# Binding a methionine-rich surface of a DUF2059 protein

Methionine is the signature residue of this site, recurring along the helices of the target, a DUF2059 domain-containing protein from Litoribrevibacter.

Target sequence: MNSMLRFGGVVLALCLGWSSTLLADNLTGNLVAQWIKSQKAVEVFGDKYESKLEPFDANIEKQESLEEAFRQGVVALKKTGLYNEFDGVVDGFGFDSPEQWSQVGAQIMTAYMSLEMNQQAPQMKQMMAQMQAMMDNDQIPAEQKEMMKNAMRQSKNMYESTKNVPQADIDAIKPYLSQLRTMGEDEAEPEMP

Starting design, an 87-residue minibinder: SSFKMLLKFKGFREFMDIIQDVIDKGHISEENIDKIMEIIEKYVKDPKVKEKLLSLLKKIKDISDKGESGNDEVLVYLFLMMNELLS

Backbone model:
């Protein structure tokens, strides 16, 4: 596993230091394209500096939001003295700063989650309805009902968070959807259609 | 990483197809279980998540091997697996 993928991949919760995150500029097709194109160079950077960046992986992985984990990634770059070099990497793709690159990444991944959840919405609704009906079933052990309740809450929260994604962001990533879907396959075994 | 998230959603799409098939048939087949194992092996990279998923799959296998009519319990474990895939 590549350290830049680990470095950027543990991102779950709101960015508190980036006020107006919900009011941030919408994605554009150019920002999405450039962010996607940057991924190989960012991977090379992460591989080059794995030993310096790896100690920060645990803190980044603890974060509850995509935005906060990306922000902690930028903090790690500053603490290791790598911020200016990373700035040079992403500048080559038209980003003004590591912070902008991170913001765009968080927006892309959030919009991608919304698209994937919407495509599965009929199956999700059917499953949620069945789980809700089972909560009334006395044959289900109380311990399983507690696990179901927690999982239903998590599913509902995730689904609701994807409903708040700006349509403009969703529209901006649609032309790149097949590229986004195949980016992870470079690290997966070729068993996929 | 961003790539792990993308792999999660690819695995999620394939898993939801299996769930739909189980719902449509009213039972889980060996083919369904084999495909779930393939999804876990191919798309789940975090070893902690993988261990939890394999534990849940074992519970499903145990229900299936006993020949019990436990499709509700199978669906509970499938729902828990779905949530773990997206965690």
């Amino acid at each position: 596993m590549n350290s830049m993928l680990r470095f950027g991949g543990v991102v779950l919760a709101l960015c508190l230091g980036w006020s107006s995150t919900l009011l941030a500029d919408n994605l554009t097709g150019n920002l999405v394209a450039q962010w996607i194109k940057s991924q190989k160079a960012v991977e090379v950077f992460g591989d080059k500096y794995e030993s310096k960046l790896e100690p920060f992986d645990a803190n980044i992985e603890k974060q509850e939001s995509l935005e906060e984990a990306f922000r902690q990634g930028v903090v790690a770059l500053k603490k290791t003295g790598l911020y200016n070099e990373f700035d040079g990497v992403v500048d080559g793709f038209g980003f003004d700063s590591p912070e902008q690159w991170s913001q765009v990444g968080a927006q892309i991944m959030t919009a991608y989650m919304s698209l994937e959840m919407n495509q599965q919405a009929p199956q999700m609704k059917q499953m949620m309805a069945q789980m809700q009906a089972m909560m009334d079933n006395d044959q289900i052990p109380a311990e399983q009902k507690e696990m179901m309740k927690n999982a239903m809450r998590q599913s509902k929260n995730m689904y609701e968070s994807t409903k708040n994604v700006p349509q403009a962001d969703i529209d901006a990533i649609k032309p790149y959807l097949s590229q986004l879907r195949t980016m992870g396959e470079d690290e997966a075994e070729p068993e996929m259609p | 990483s961003s790539f792990k998230m993308l792999l999660k959603f690819k695995g999620f799409r394939e898993f939801m197809d299996i769930i739909q098939d189980v719902i449509d048939k009213g039972h889980i087949s060996e083919e369904n279980i084999d495909k779930i194992m393939e999804i876990i092996e191919k798309y789940v990279k975090d070893p902690k998540v993988k261990e939890k998923l394999l534990s849940l799959l074992k519970k499903i296998k145990d229900i299936s091997d006993k020949g019990e009519s436990g499709n509700d319990e199978v669906l509970v474990y499938l729902f828990l697996m779905m949530n773990e895939l997206l965690s």

All structures and binding outcomes here were predicted by computation, and none is an experimental finding. Each variant introduced substitutions into the working design, the best binder up to that point.

## The contact faces of helices 1 and 4

With Lys10→Ile, Arg13→Lys and Asn83→Gln, the modelled complex seemed about as tightly bound as the start. In helix 1, Ile10 gave up a salt bridge to target Glu185, while Lys13 preserved one to target Glu116. In helix 4, Gln83 lost a hydrogen bond to target Ser155. The pose shifted, and neither lost bond appeared essential.

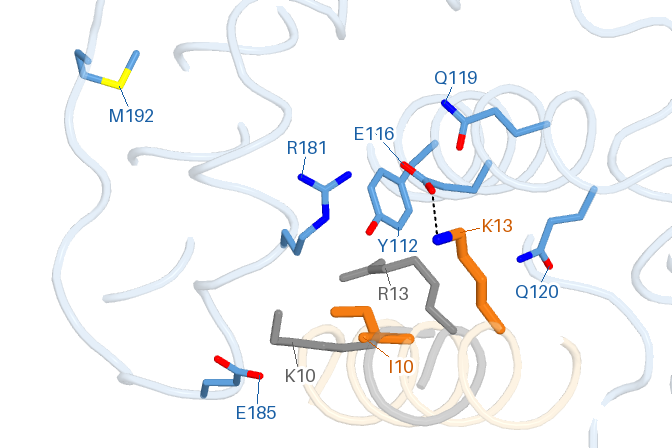
Arg13→Lys and Lys10→Ile near target Tyr112, Glu116, Arg181 and Glu185, with old side chains gray, new ones orange and target residues blue. The close-ups each come from a single predicted structure, whose polar contacts are dashed; the description keeps to bonds found in a majority of the models.

Phe9→Tyr and Asn83→Arg were expected to leave affinity roughly intact. In a shifted pose, the ring at 9 kept target Met113 and Met117 but traded Tyr112 and Glu116 for Met158. Arg83 exchanged the bond to target Ser155 for packing against Gln154, and these trades may have cancelled out.

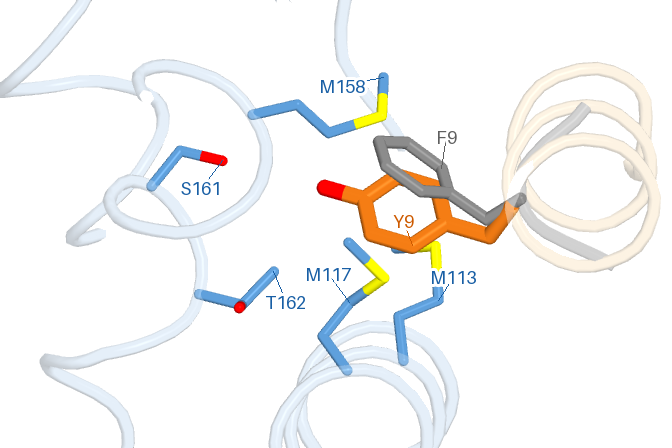
Phe9→Tyr near target Met113, Met117 and Met158, with the old binder overlaid on the new pose.

The Lys42→Leu and Leu75→Tyr changes did not appreciably alter predicted affinity. Position 42, in helix 2, had only grazed the target. Position 75 moved from target Met134 to Gln130, apparently an even exchange.

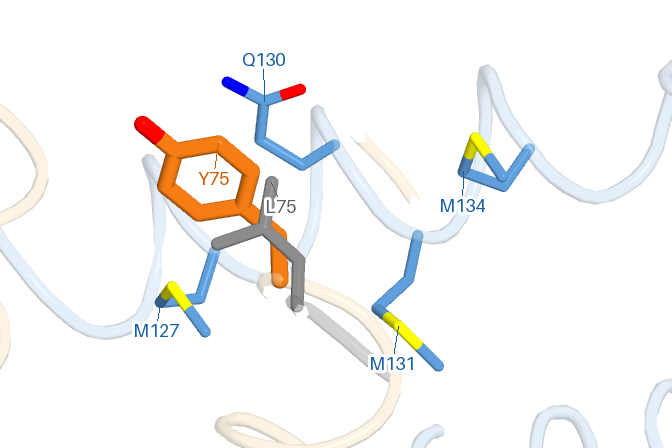
Leu75→Tyr beside target Gln130 and Met134.

The Glu14→Asp and Tyr43→Asp variant was predicted to bind on par with the working design. Neither position held a steady target contact before or after. Binder Lys10 lost its salt bridge to target Glu185, again at no evident cost.

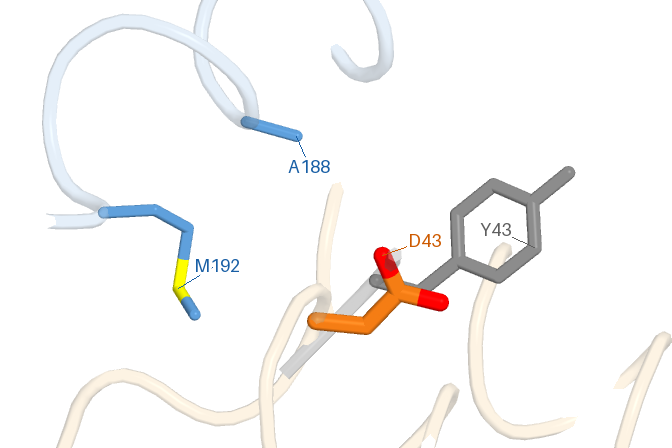
Tyr43→Asp with target Ala188 and Met192.

For Leu6→Ile with Met16→Ile, computed binding was judged equivalent. Ile6 left target Tyr112 for Leu180, Arg181 and Gly184, and Ile16 swapped target Met124 for Met127. Both side chains remained hydrophobic, which may explain the tolerance.

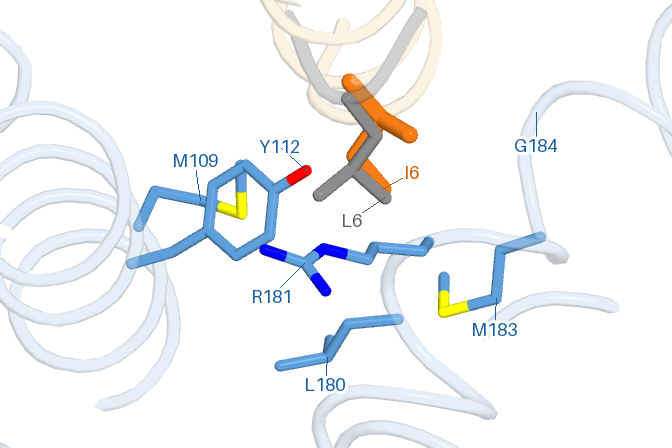
Leu6→Ile among target Met109, Tyr112, Leu180 and Met183.

With Phe3→Met and Asp72→Gln, the modelled complex seemed just as tightly bound. Met3 retained target Met183 and Glu187 while releasing Gln39 and Gly184. Gln72 lay against target Met134 as the aspartate had, suggesting that this contact needed no charge.

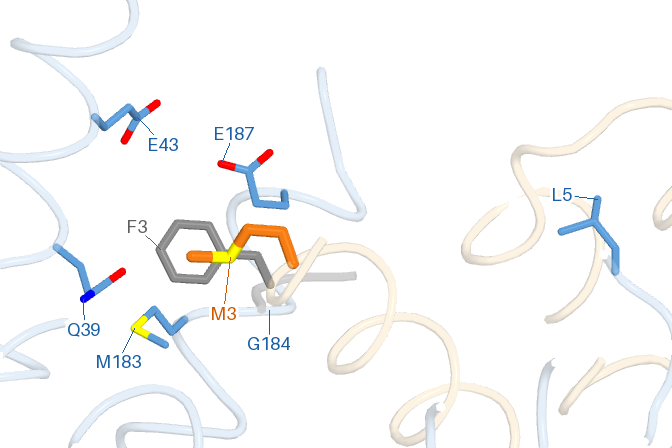
Phe3→Met near target Gln39, Met183 and Glu187.

Ser1→Ile, Glu14→Asn and Leu86→Phe were expected to lower affinity. No reliable pose emerged, so contacts could not explain the decline. Only Leu86 had packed appreciably, against target Met158, where a rigid ring might have fitted poorly. The start remained the working design.

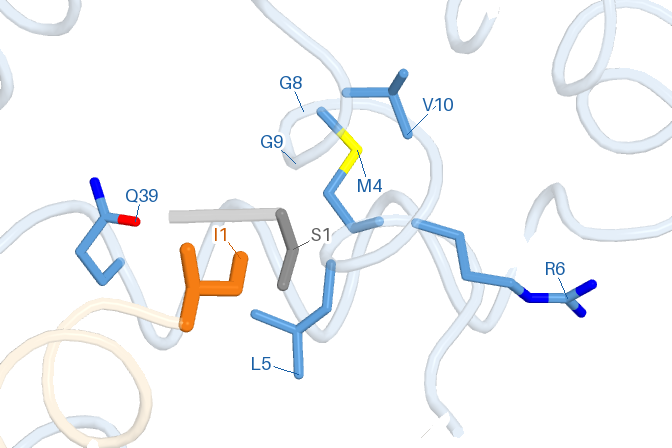
Ser1→Ile overlaid on the earlier pose, near target Met4, Leu5 and Arg6.

## Along helix 1

Together, Leu6→Phe and Arg13→Ile greatly increased predicted affinity, and this variant became the working design. Phe6 presented a larger surface to the same target residues, Met109, Tyr112 and Met183. Arg13 had paired with target Glu116 but also sat near the like charge of Arg181, whereas Ile13 packed against target Met117 and Gln120.

The pose shifted, and binder Lys10 left target Glu185 to hydrogen-bond with the backbone of Leu180 and Arg181. Fuller packing and relief of repulsion were both plausible causes, but the two substitutions could not be credited separately.

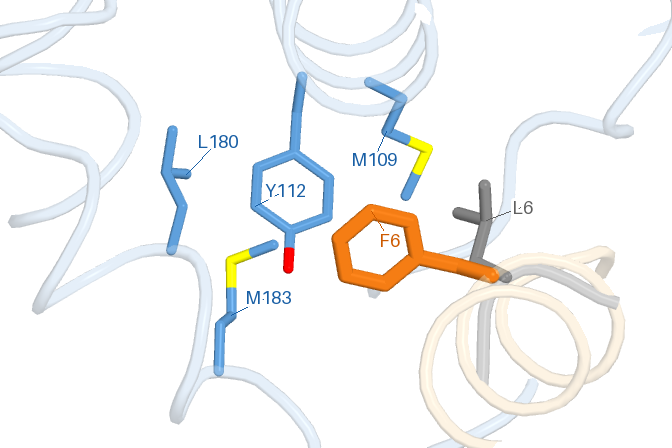
Leu6→Phe among target Met109, Tyr112 and Met183, with the old binder overlaid on the new pose.

## Helix 4 and the methionine cluster

The Ser1→Glu and Met82→Asn variant was predicted to bind far more weakly than the working design. Position 1 had little contact to lose. Met82, however, had rested against target Met127 and Met131, and Asn82 only brushed Met127. A short polar amide was probably a poor partner for this oily patch.

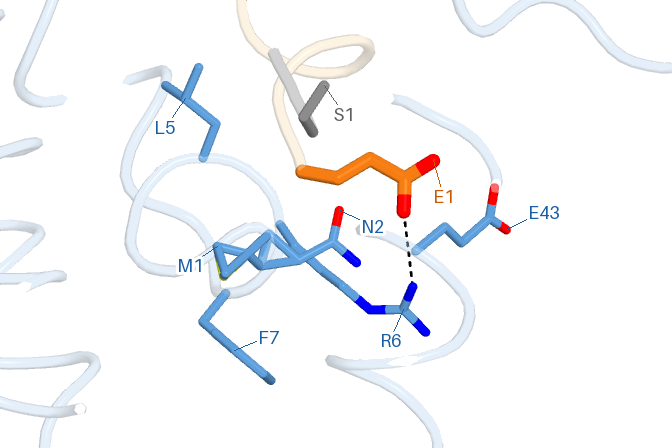
Ser1→Glu near target Leu5 and Arg6, with the old binder overlaid on the new pose.

For Ile23→Val with Phe79→Asp, computed binding was judged far worse, and the binder could not be placed with confidence. Ile23 had touched target Gln130, while Phe79 had nestled among target Met127, Met131, Met134 and Met148. Burying a carboxylate among methionines is costly, making Asp79 the likelier cause.

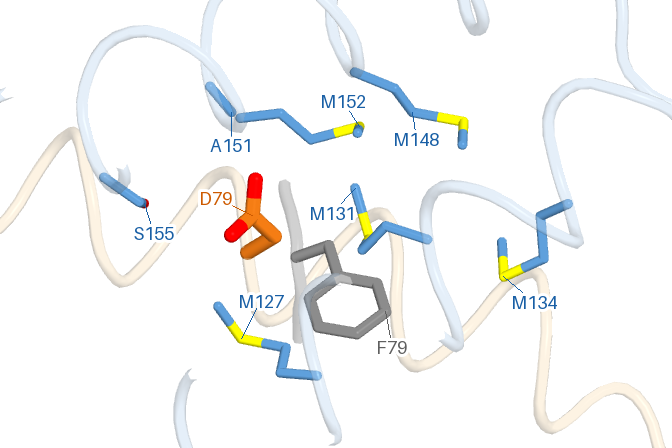
Phe79→Asp amid target Met127, Met131, Met134 and Met148.

With Phe79→Leu and Asn83→Gly, the modelled complex seemed more loosely bound. Leu79 no longer reached target Met127 or Gln130, and Gly83 lost the hydrogen bond that Asn83 by then made to target Asn150. Reduced packing and glycine's tendency to loosen helices could both have contributed.

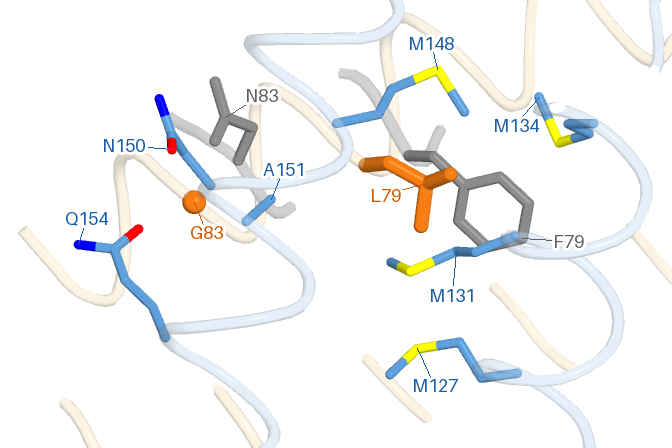
Phe79→Leu and Asn83→Gly near target Met127, Met148, Asn150 and Ala151.

## Helix 1 and its glutamine and methionine neighbors

Leu7→Glu and Gln20→Thr were expected to raise affinity, and both entered the working design. Glu7 largely withdrew from target Gly184. Thr20 packed against target Gln123 and Gln126, and the hydrogen bond to Gln126 passed from binder position 20 to binder Asp24. The shorter threonine may have let the helix settle closer.

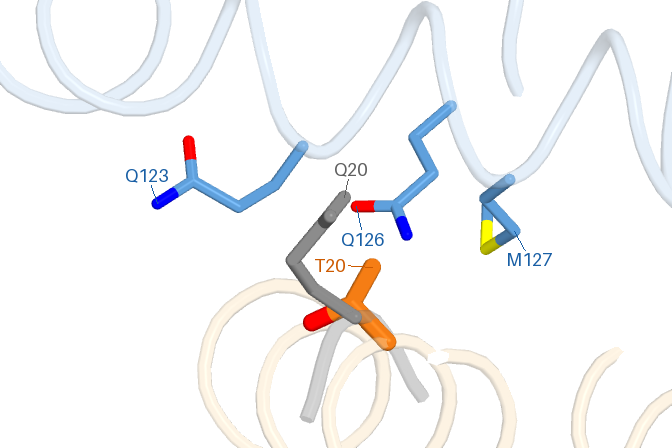
Gln20→Thr beside target Gln123, Gln126 and Met127.

The Ile13→Met and Val49→Lys changes made little difference to predicted affinity and were not kept. Met13 preserved isoleucine's packing against target Met117 and Gln120 and added Glu116, so either hydrophobic residue seemed to serve. Position 49, in helix 3, stayed out of the interface.

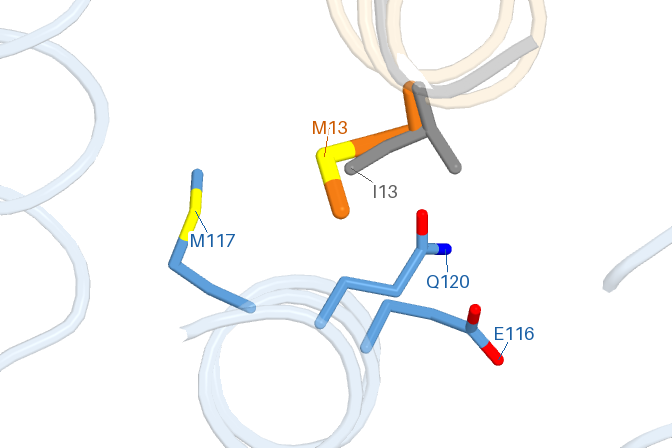
Ile13→Met beside target Glu116, Met117 and Gln120.

The Lys4→His, Phe9→Ile and Ile19→Met variant was predicted to bind more weakly than the working design. His4 lost target Glu61, and Ile9 fell short of target Met117 and Met158, while position 19 kept target Met127. Since tyrosine had been tolerated at 9, losing the ring may have mattered, though the other substitutions and a shifted pose clouded that reading.

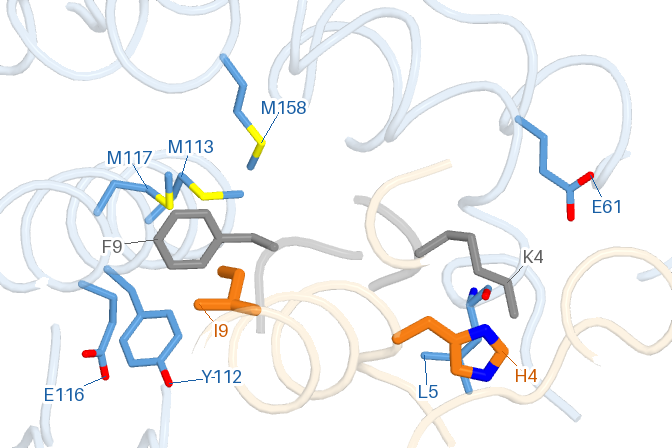
Phe9→Ile and Lys4→His with target Glu61, Tyr112, Met117 and Met158.

## The amino terminus and helix 4

For Ser1→Pro with Phe79→Leu, computed binding was judged far worse. Pro1 lost serine's contact with target Asp57, and binder residues 3 to 5 lost target Trp35, Glu61 and Glu64. Leu79 again covered less than the ring, this time missing target Gln130 and Met134. Both ends of the interface probably suffered.

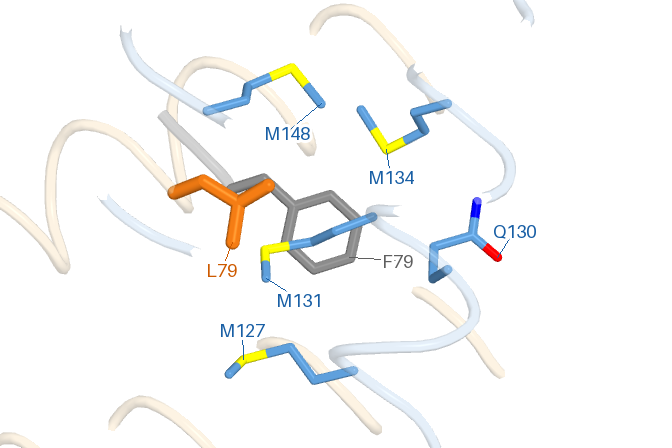
Phe79→Leu among target Met127, Gln130, Met131, Met134 and Met148.

With Ser2→Pro, Asp17→Ser and Phe79→Tyr, the modelled complex seemed more tightly bound, and all three joined the working design. Tyr79 kept the ring's methionine contacts and added hydrogen bonds to the backbone of target Met127 and Met131. Proline suits the start of a helix, and Pro2 extended the packing on target Phe70 to Ile60 and Ala69, while the backbone of binder Ser1 bonded to target Asp57 and Glu61. Position 17 made no lasting contact, so the gain plausibly came from Pro2, Tyr79 or both.

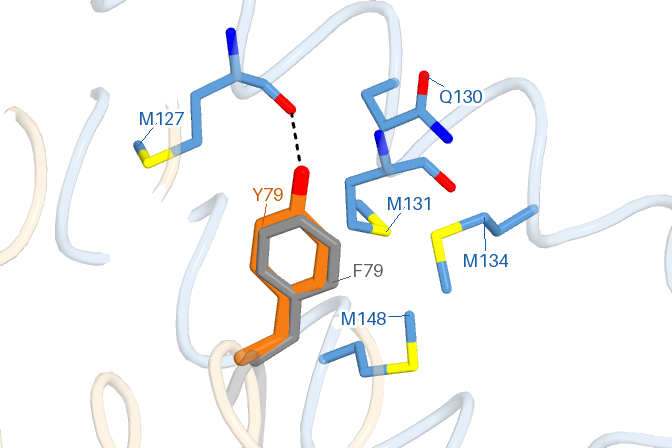
Phe79→Tyr among target Met127, Met131, Met134 and Met148.

Asp72→Lys and Tyr77→Leu were expected to leave affinity about the same and were not adopted. Lys72 lost a hydrogen bond to target Asn137 and most contact with Met134, and Leu77 lost a glancing touch with target Gln144. Binder Tyr79 also gave up its bond to target Met131, suggesting that none of these interactions was decisive.

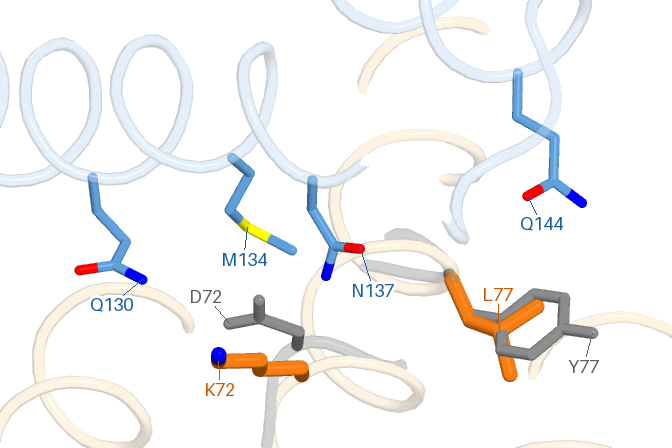
Asp72→Lys and Tyr77→Leu near target Met134, Asn137 and Gln144.

## The whole interface

The best design carried Ser2→Pro, Leu6→Phe, Leu7→Glu, Arg13→Ile, Asp17→Ser, Gln20→Thr and Phe79→Tyr. It was predicted to bind far better than the start, through a confidently modelled interface.

Final sequence: SPFKMFEKFKGFIEFMSIITDVIDKGHISEENIDKIMEIIEKYVKDPKVKEKLLSLLKKIKDISDKGESGNDEVLVYLYLMMNELLS

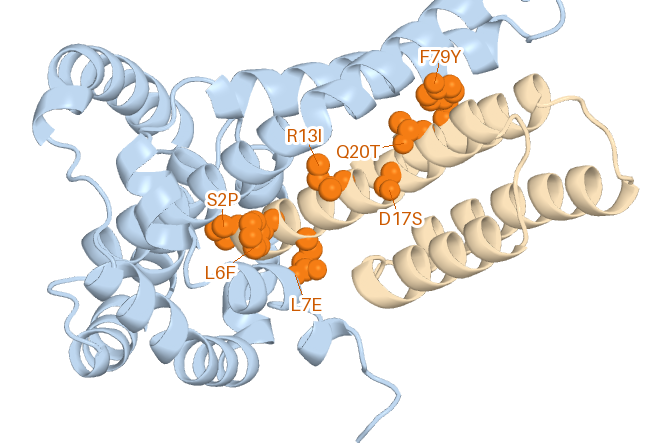
The final complex, with the target pale blue, the binder pale orange and side chains that differ from the start as orange spheres.

The predictions favored hydrophobic faces on binder helices 1 and 4, laid across the target's methionines. On helix 1, that meant phenylalanine at 6 together with isoleucine or methionine at 13, an aromatic ring at 9, and nonpolar packing from 12, 16 and 19. Proline at 2 and threonine at 20 accompanied gains, though neither was tested alone. On helix 4, the favored residues were an aromatic at 79, with tyrosine able to bond to the target backbone, and methionine at 82.

The choices to avoid, each seen only alongside other substitutions, were a smaller or charged residue at 79, a short polar one at 82, and possibly loss of the ring at 9. Several polar contacts, including the salt bridge from binder Lys10, appeared dispensable, whereas thinner packing on the methionines repeatedly accompanied weaker predicted binding.